# Redesigning a helical minibinder against a DUF4355 protein

The target is a DUF4355 domain-containing protein from a Dehalococcoidia bacterium, or possibly one domain of it: MNEETKELEGAESVDPLEGRIAELEGELAQFQQSMAVREEEVKGEVAALKEKLSSAAGKYRALILAGAPEVPEELVKGETPDEVEASFAAAREMVEKVRRQLEAKAQAERVPAGAPARTPPDLGALSPSEKIAYALATRQG

The starting design is a 68-residue minibinder: SEEALRRLRRIQRYLGELMRRAAGLEEAAEAVGTEPGRRIARRERRRLEERARVMREVLRRIREEAAR

Structure prediction before any mutation:
């Protein structure tokens, strides 16, 4: 126990605050130093994930379109497999709606209405059903 | 003291700057445009903001002690 030491410690009573400030400054410097590295790591992780999902979506799209030749490929889009699946469901609904409309039109045309129309062009066959099949399988068998 | 107050103001300014950079992580992930990617950036933003929030509380306590 030293009386001179006690006097110096009394004059240094501000030291506890300075020590805490210095500690906080050290933590801040560490935080700041690591921030740029962490930012780059997160950016890289996000970019790699996007590439992986985009690749999977492309493979999934090819698979479901191969199993559904009646669905035009331009109607199925997405950057993730989930987006592709939702797009495909919507595209299938659209194709089914068109199919029902053409079936209703074909039913109405079975009743004679005067002159059977031989409308150009004939190359896609005249029936509405053949026109859909032509459009859906333009270059396809 | 006056030097201590200047150091505390500097710390407060830097913490604000780090909080803004943490918020920028979600903005960058939004540009990439995938939900899993946004989730990664949001998780990291929350982690960084929590670290900064803890340091702000320590700063507040030191300021209160210095004001006595």
């Amino acid at each position: 126990m030293n009386e001179e030491t006690k006097e110096l410690e009394g004059a240094e009573s501000v030291d506890p605050l300075e020590g805490r400030i210095a500690e906080l400054e050290g933590e801040l410097a560490q935080f700041q130093q690591s921030m740029a590295v962490r930012e780059e790591e997160v950016k890289g992780e996000v970019a790699a994930l996007k590439e992986k999902l985009s690749s999977a979506a492309g493979k999934y799209r090819a698979l479901i379109l191969a199993g559904a030749p009646e669905v035009p490929e331009e109607l199925v889009k997405g950057e993730t497999p989930d987006e592709v699946e939702a797009s495909f469901a919507a595209a299938r609904e659209m194709v089914e709606k068109v199919r029902r409309q053409l079936e209703a039109k074909a039913q109405a045309e079975r009743v004679p209405a005067g002159a059977p129309a031989r409308t150009p062009p004939d190359l896609g066959a005249l029936s509405p059903s053949e026109k859909i099949a032509y459009a859906l399988a333009t270059r396809q068998g | 003291s006056e030097e201590a107050l200047r150091r505390l103001r500097r710390i407060q300014r830097y913490l604000g700057e780090l909080m803004r950079r943490a918020a920028g992580l979600e903005e960058a992930a939004e540009a990439v445009g995938t939900e899993p990617g946004r989730r990664i950036a949001r998780r990291e933003r929350r982690r960084l903001e929590e670290r900064a929030r803890v340091m702000r509380e320590v700063l507040r306590r030191i300021r209160e002690e210095a004001a006595r």

The site is a helical stretch of the target running from L17 to L53. It offers a hydrophobic stripe, including I21, L24, L28, F31, M35 and V42, bordered by charged residues such as R20, E25, R38 and E39. The binder lays two helices along it, joined by a loop near target L53. All structures and binding effects described here are plausible predictions, and none has been measured. Every mutation is in the binder, and each trial modifies and is compared with the best design so far.

## Trial 1: R7L and L48F

R7L with L48F comes out far behind in the prediction. In the starting design, R7 on the first helix forms a salt bridge with target E25, and L48 on the second rests against target F31 and M35. Leucine cannot pair charges and phenylalanine may crowd its neighbours, but the variant cannot be placed reliably enough to tell which matters.

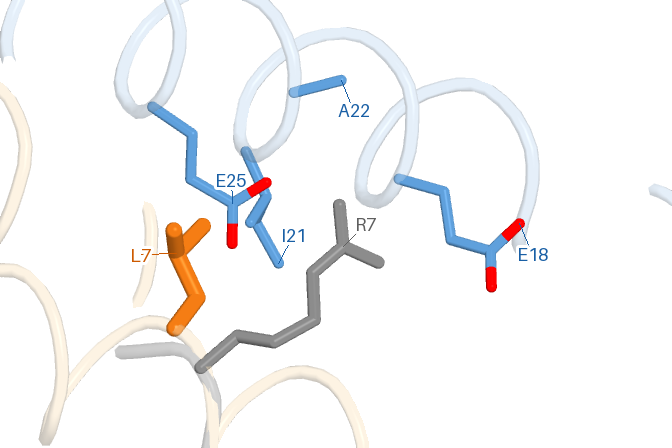
R7L overlaid on the earlier pose, with the old side chain gray, the new one orange, and target E18, I21, A22 and E25 blue. Dashes in these pictures mark polar contacts in a single prediction; the text follows the consensus of the predictions, so the two can differ.

## Trial 2: A22V and I62K

Together, A22V and I62K are predicted to diminish binding sharply. Binder A22 only grazes target M35, whereas I62 lies against target R20 and I21. Lysine would bring a positive charge beside that arginine, a plausible liability, though no dependable binding geometry emerges to check.

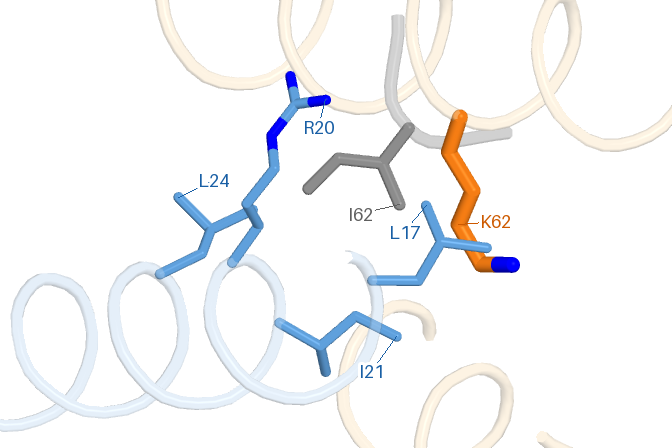
I62K overlaid on the earlier pose, near target L17, R20, I21 and L24.

## Trial 3: L48I

With L48I, predicted binding is essentially unchanged. Isoleucine meets target F31 and M35 just as leucine does, so this patch seems indifferent to where the side chain branches. The starting design stays.

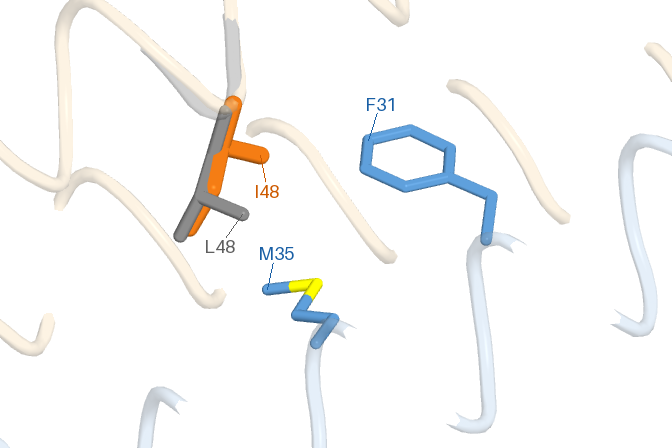
L48I beside target F31 and M35, with the old binder overlaid on the new pose.

## Trial 4: L18F and R47F

Computed binding goes up with L18F and R47F. On the first helix, F18 keeps the contact with target F31 and trades M35 for L28 and Q32. On the second, R47 sits close to target R38, positive against positive, and F47 instead rests against that arginine. Relieving repulsion is an attractive explanation, although the pair cannot be separated here. Both mutations are carried forward.

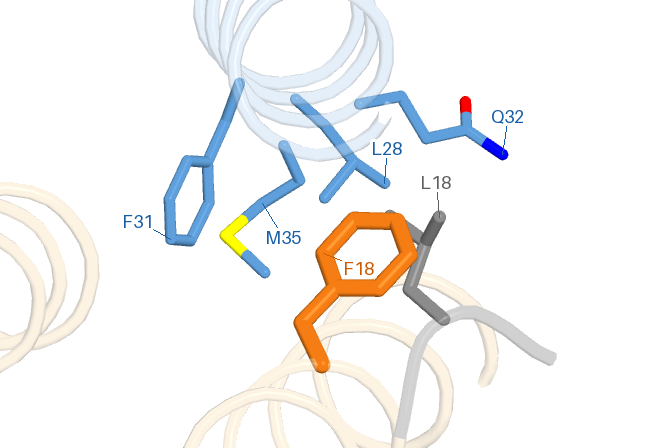
L18F among target L28, F31, Q32 and M35.

## Trial 5: P36E

P36E leaves predicted binding about level and is not kept. At the start of the second helix, glutamate touches target L49 as proline does, suggesting that this contact has no special need of the ring.

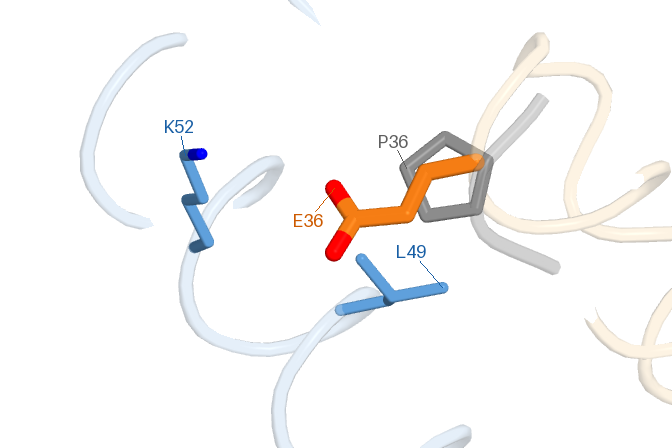
P36E beside target L49 and K52.

## Trial 6: R7Y and I62E

The R7Y and I62E variant is a poorer predicted binder. Tyrosine lies across target I21, L24 and E25 but gives up the salt bridges from R7 to target E18 and E25. Nearby, binder L8 loses target I21, and binder I11 loses L24 and E25. E62 gains a salt bridge with target R20, which apparently does not offset the losses.

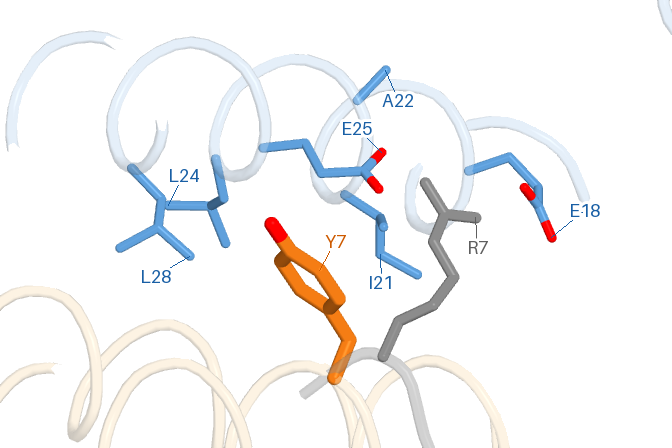
R7Y with target E18, I21, A22, L24, E25 and L28.

## Trial 7: R7W and I62V

Predicted binding is reduced by R7W with I62V. Tryptophan spreads from target I21 to L28, while the shorter valine leaves target R20 and just brushes L24. The pose shifts, and binder L8 and I11 lose the same contacts as before. A large ring at position 7 may displace useful packing as well as removing salt bridges.

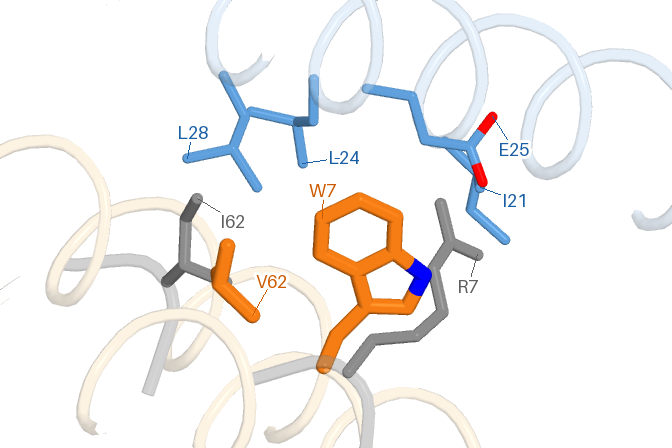
R7W and I62V near target I21, L24, E25 and L28, with the old binder overlaid on the new pose.

## Trial 8: Y14H and R51E

Y14H and R51E make little difference to computed binding and are set aside. Histidine still meets target L28, and glutamate still lies against target F31 despite the reversed charge. A ring at 14 and the carbon stem at 51 may be all these contacts require.

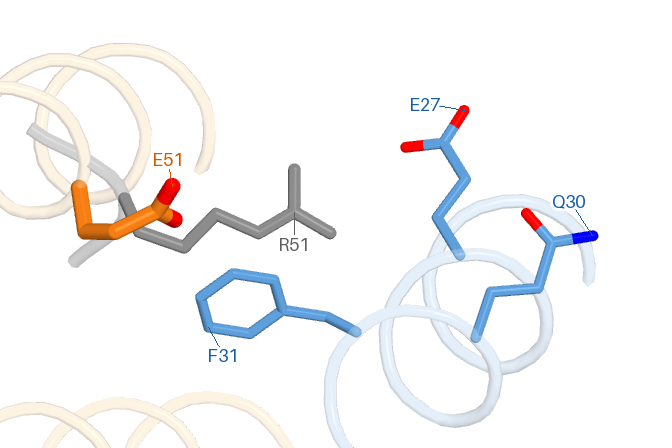
R51E near target E27, Q30 and F31.

## Trial 9: T34R and E65D

Computed binding goes down steeply with T34R and E65D. In the loop, T34 touches target L53, and near the binder's C terminus, E65 pairs with target R20. Arginine may suit the leucine poorly, and aspartate may fall short of its partner. The variant's placement is too uncertain to test either idea.

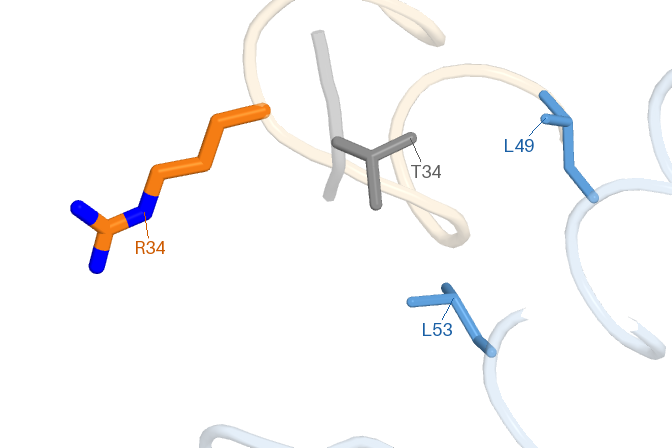
T34R overlaid on the earlier pose, near target L49 and L53.

## Trial 10: R21E and E65K

Combining R21E and E65K gives a much poorer predicted binder. Binder R21 normally pairs with target E39, and binder E65 with target R20. Each reversal would turn attraction into repulsion, which could explain why no trustworthy complex is found.

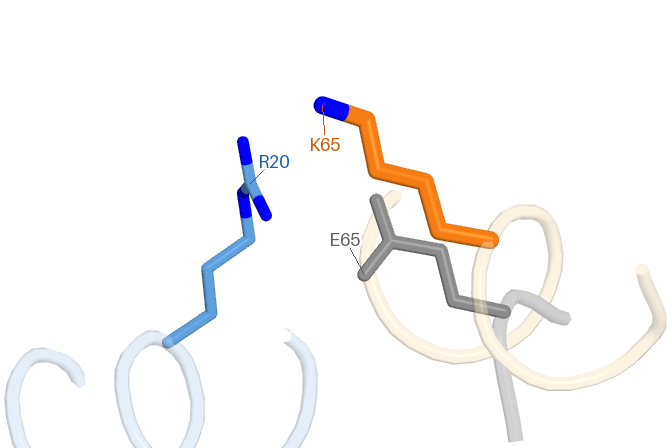
E65K beside target R20.

## Trial 11: R21I and E65V

R21I with E65V comes out behind in the prediction. The new isoleucine touches target E39 and the valine touches target L17, R20 and I21, but both salt bridges are gone, and binder L59 loses target L24. Nonpolar contact seems an inadequate substitute at one or both positions.

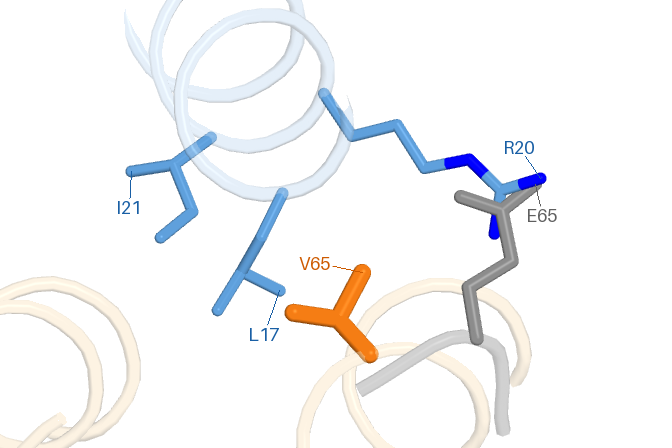
E65V with target L17, R20 and I21.

## Trial 12: I40V

I40V alone is predicted to diminish binding greatly. Valine keeps this second-helix position in touch with target E45. Elsewhere, binder F18 gains target M35 and binder R43 moves away from the like-charged target R38. These contacts do not explain so large a loss.

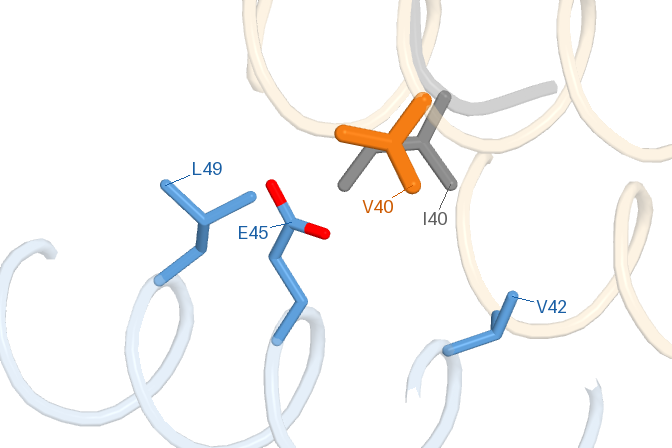
I40V near target V42, E45 and L49.

## Trial 13: G37A and L48I

Predicted binding is reduced with G37A and L48I. Alanine, like glycine, only skims target L49, and I48 reaches target M35 as well as F31, but binder L25 loses target E39 and V42. Since L48I was neutral in trial 3, suspicion falls on the added methyl near the loop, although the background now differs.

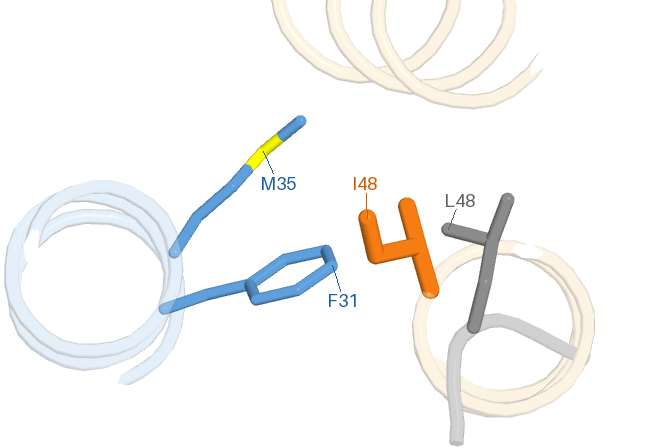
L48I beside target F31 and M35.

## Trial 14: L48A and V58A

L48A and V58A together are predicted to boost binding. Both trim the second helix: A48 gives up target F31 and finds no lasting partner, while A58 still reaches target L24. Binder F18 moves from target L28 and Q32 to M35. Smaller, helix-favoring side chains may let the binder seat better, though the contacts give no clear reason. Both are carried forward.

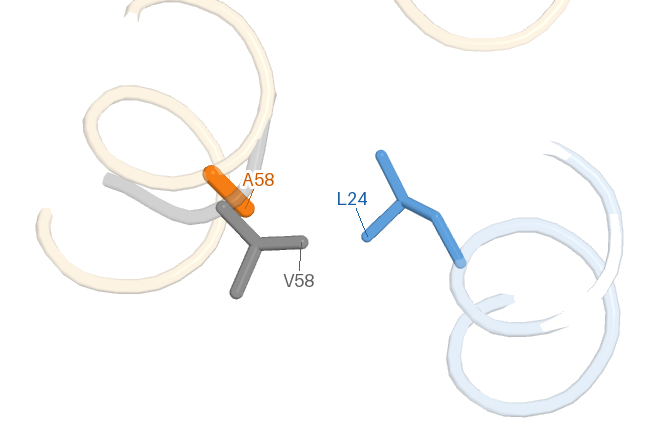
V58A beside target L24.

## Trial 15: R21Y and R43M

The R21Y and R43M variant falls far behind in the prediction, with no reliable placement on the target. Binder R21 had hydrogen-bonded to target Q32, touched M35 and paired with E39. Binder R43, though near target R38, had a salt bridge with target E45. Losing these polar links together, or accommodating a rigid ring at 21, may be too costly.

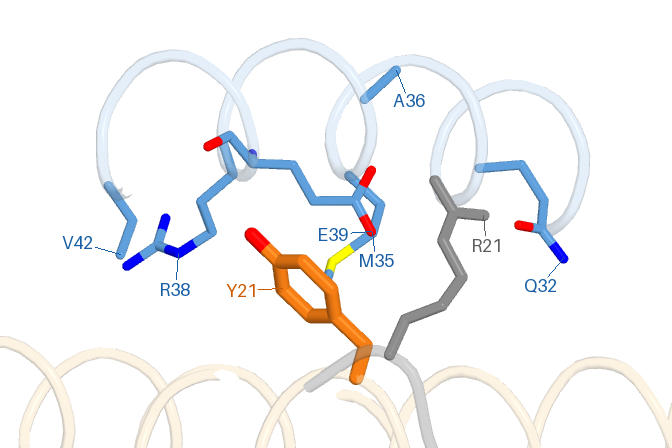
R21Y overlaid on the earlier pose, with target Q32, M35, A36, R38, E39 and V42.

## Trial 16: I11D and A22V

Computed binding drops heavily with I11D and A22V. On the first helix, I11 spans target L24, E25 and L28, whereas aspartate retains only L28. V22 makes no stable contact, and binder Y14 and M55 lose target L28 and L24, respectively. A carboxylate between leucines and beside a glutamate is the likelier culprit.

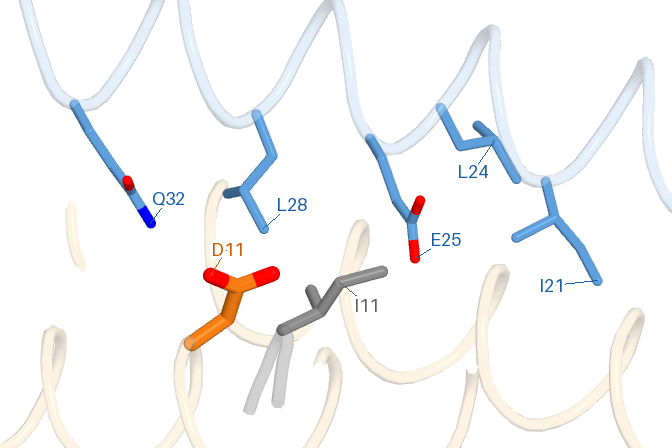
I11D with target I21, L24, E25, L28 and Q32.

## Trial 17: R21M and A22V

R21M with A22V holds predicted binding roughly steady and is not adopted. Methionine loses the hydrogen bond and salt bridge but lies along target M35 and E39, and binder Y14 and F47 gain contacts. A long, flexible chain can apparently stand in for arginine here. V22 again has no lasting partner, and its tolerance points toward I62K and I11D in the earlier pairs.

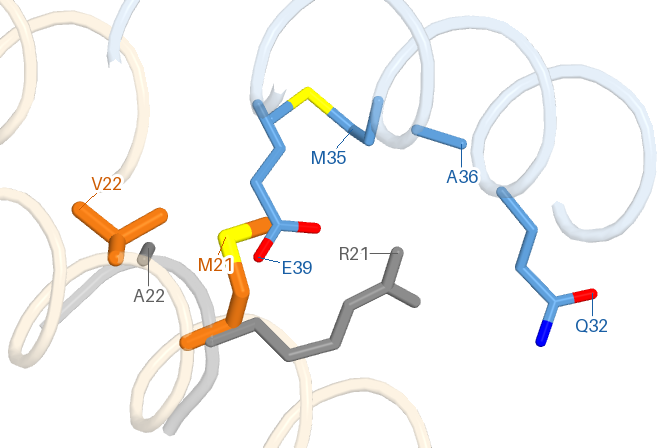
R21M and A22V near target Q32, M35, A36 and E39.

## Trial 18: L25R and V32D

Predicted binding scarcely changes with L25R and V32D, so neither is kept. Late in the first helix, L25 covers target M35, E39 and V42, while arginine only grazes E39. D32 abandons target V46 and K50, and binder R21 loses its salt bridge. New contacts from binder Y14 to target F31 and Q32, and from binder I40 to target V46, may compensate.

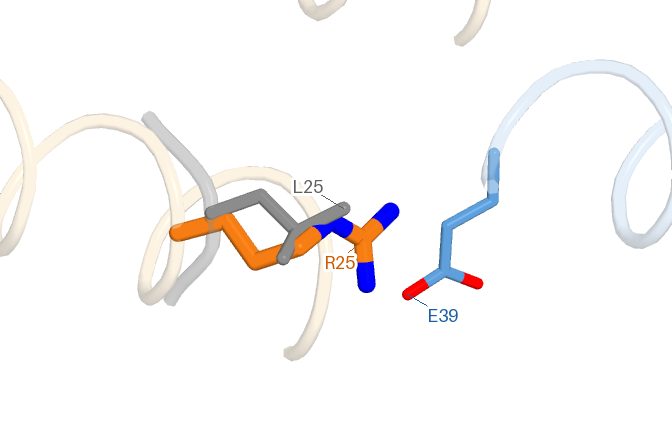
L25R beside target E39, with the old binder overlaid on the new pose.

## Trial 19: F18L

F18L, restoring the original leucine, comes out ahead in the prediction and is kept. Phenylalanine touches target F31 and M35, while leucine also reaches L28 and Q32. Binder L15 and M19 now meet target F31, and binder A22 meets M35, suggesting that the smaller side chain lets the first helix settle closer. This hints that R47F drove the gain in trial 4, though L48A and V58A have since changed the setting.

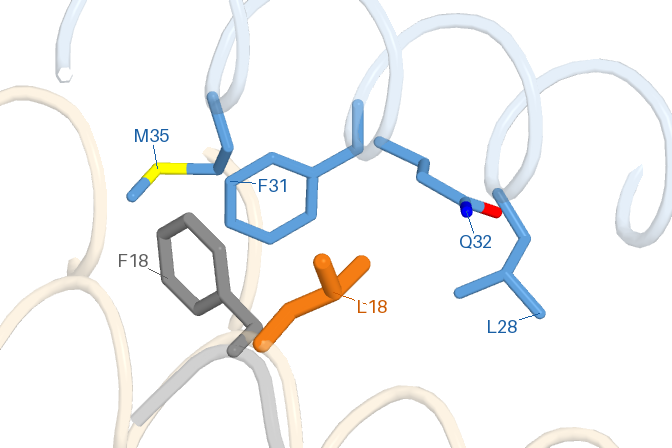
F18L among target L28, F31, Q32 and M35.

## The resulting design

The best design overall, from trial 19, is: SEEALRRLRRIQRYLGELMRRAAGLEEAAEAVGTEPGRRIARRERRFAEERARVMREALRRIREEAAR

It differs from the start by R47F, L48A and V58A, and is a far better predicted binder with a confidently modelled interface.

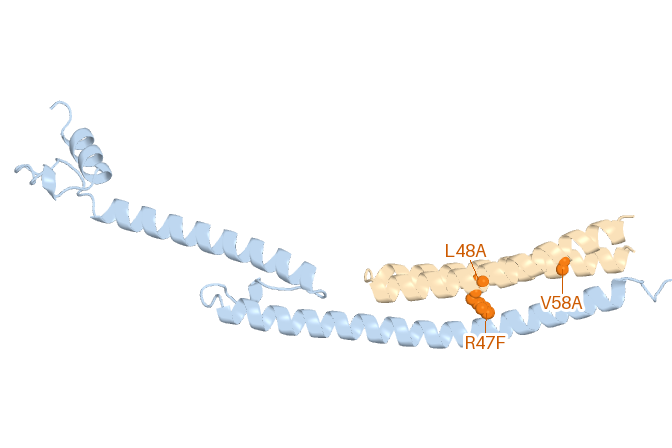
The final complex, with the target pale blue, the binder pale orange and side chains that differ from the start as orange spheres.

## What this target wants

The predictions favor close, nonpolar coverage of the target's stripe. Binder L8, I11, M55, L59 and I62 cover the region of target I21, L24 and L28, while binder L15, L18, M19 and F47 surround target F31. More bulk is not necessarily better: the preferred combination has leucine at 18 and alanines at 48 and 58. Isoleucine at 40 is clearly favored over valine.

Along the edges, the predictions favor complementary charges: binder R7 facing target E18 and E25, binder E65 facing target R20, and binder R43 facing target E45, although these were only changed in pairs. Position 21 appears to want a long, flexible arginine or methionine, and position 47, beside target R38, an uncharged ring. Binder positions 14, 25, 32, 36 and 51 look more forgiving.

The choices to avoid, mostly inferred from paired mutations, are large rings at 7, charge at 11 or 62, charge reversal at 21 or 65, and extra bulk at 34 or 37 around the loop.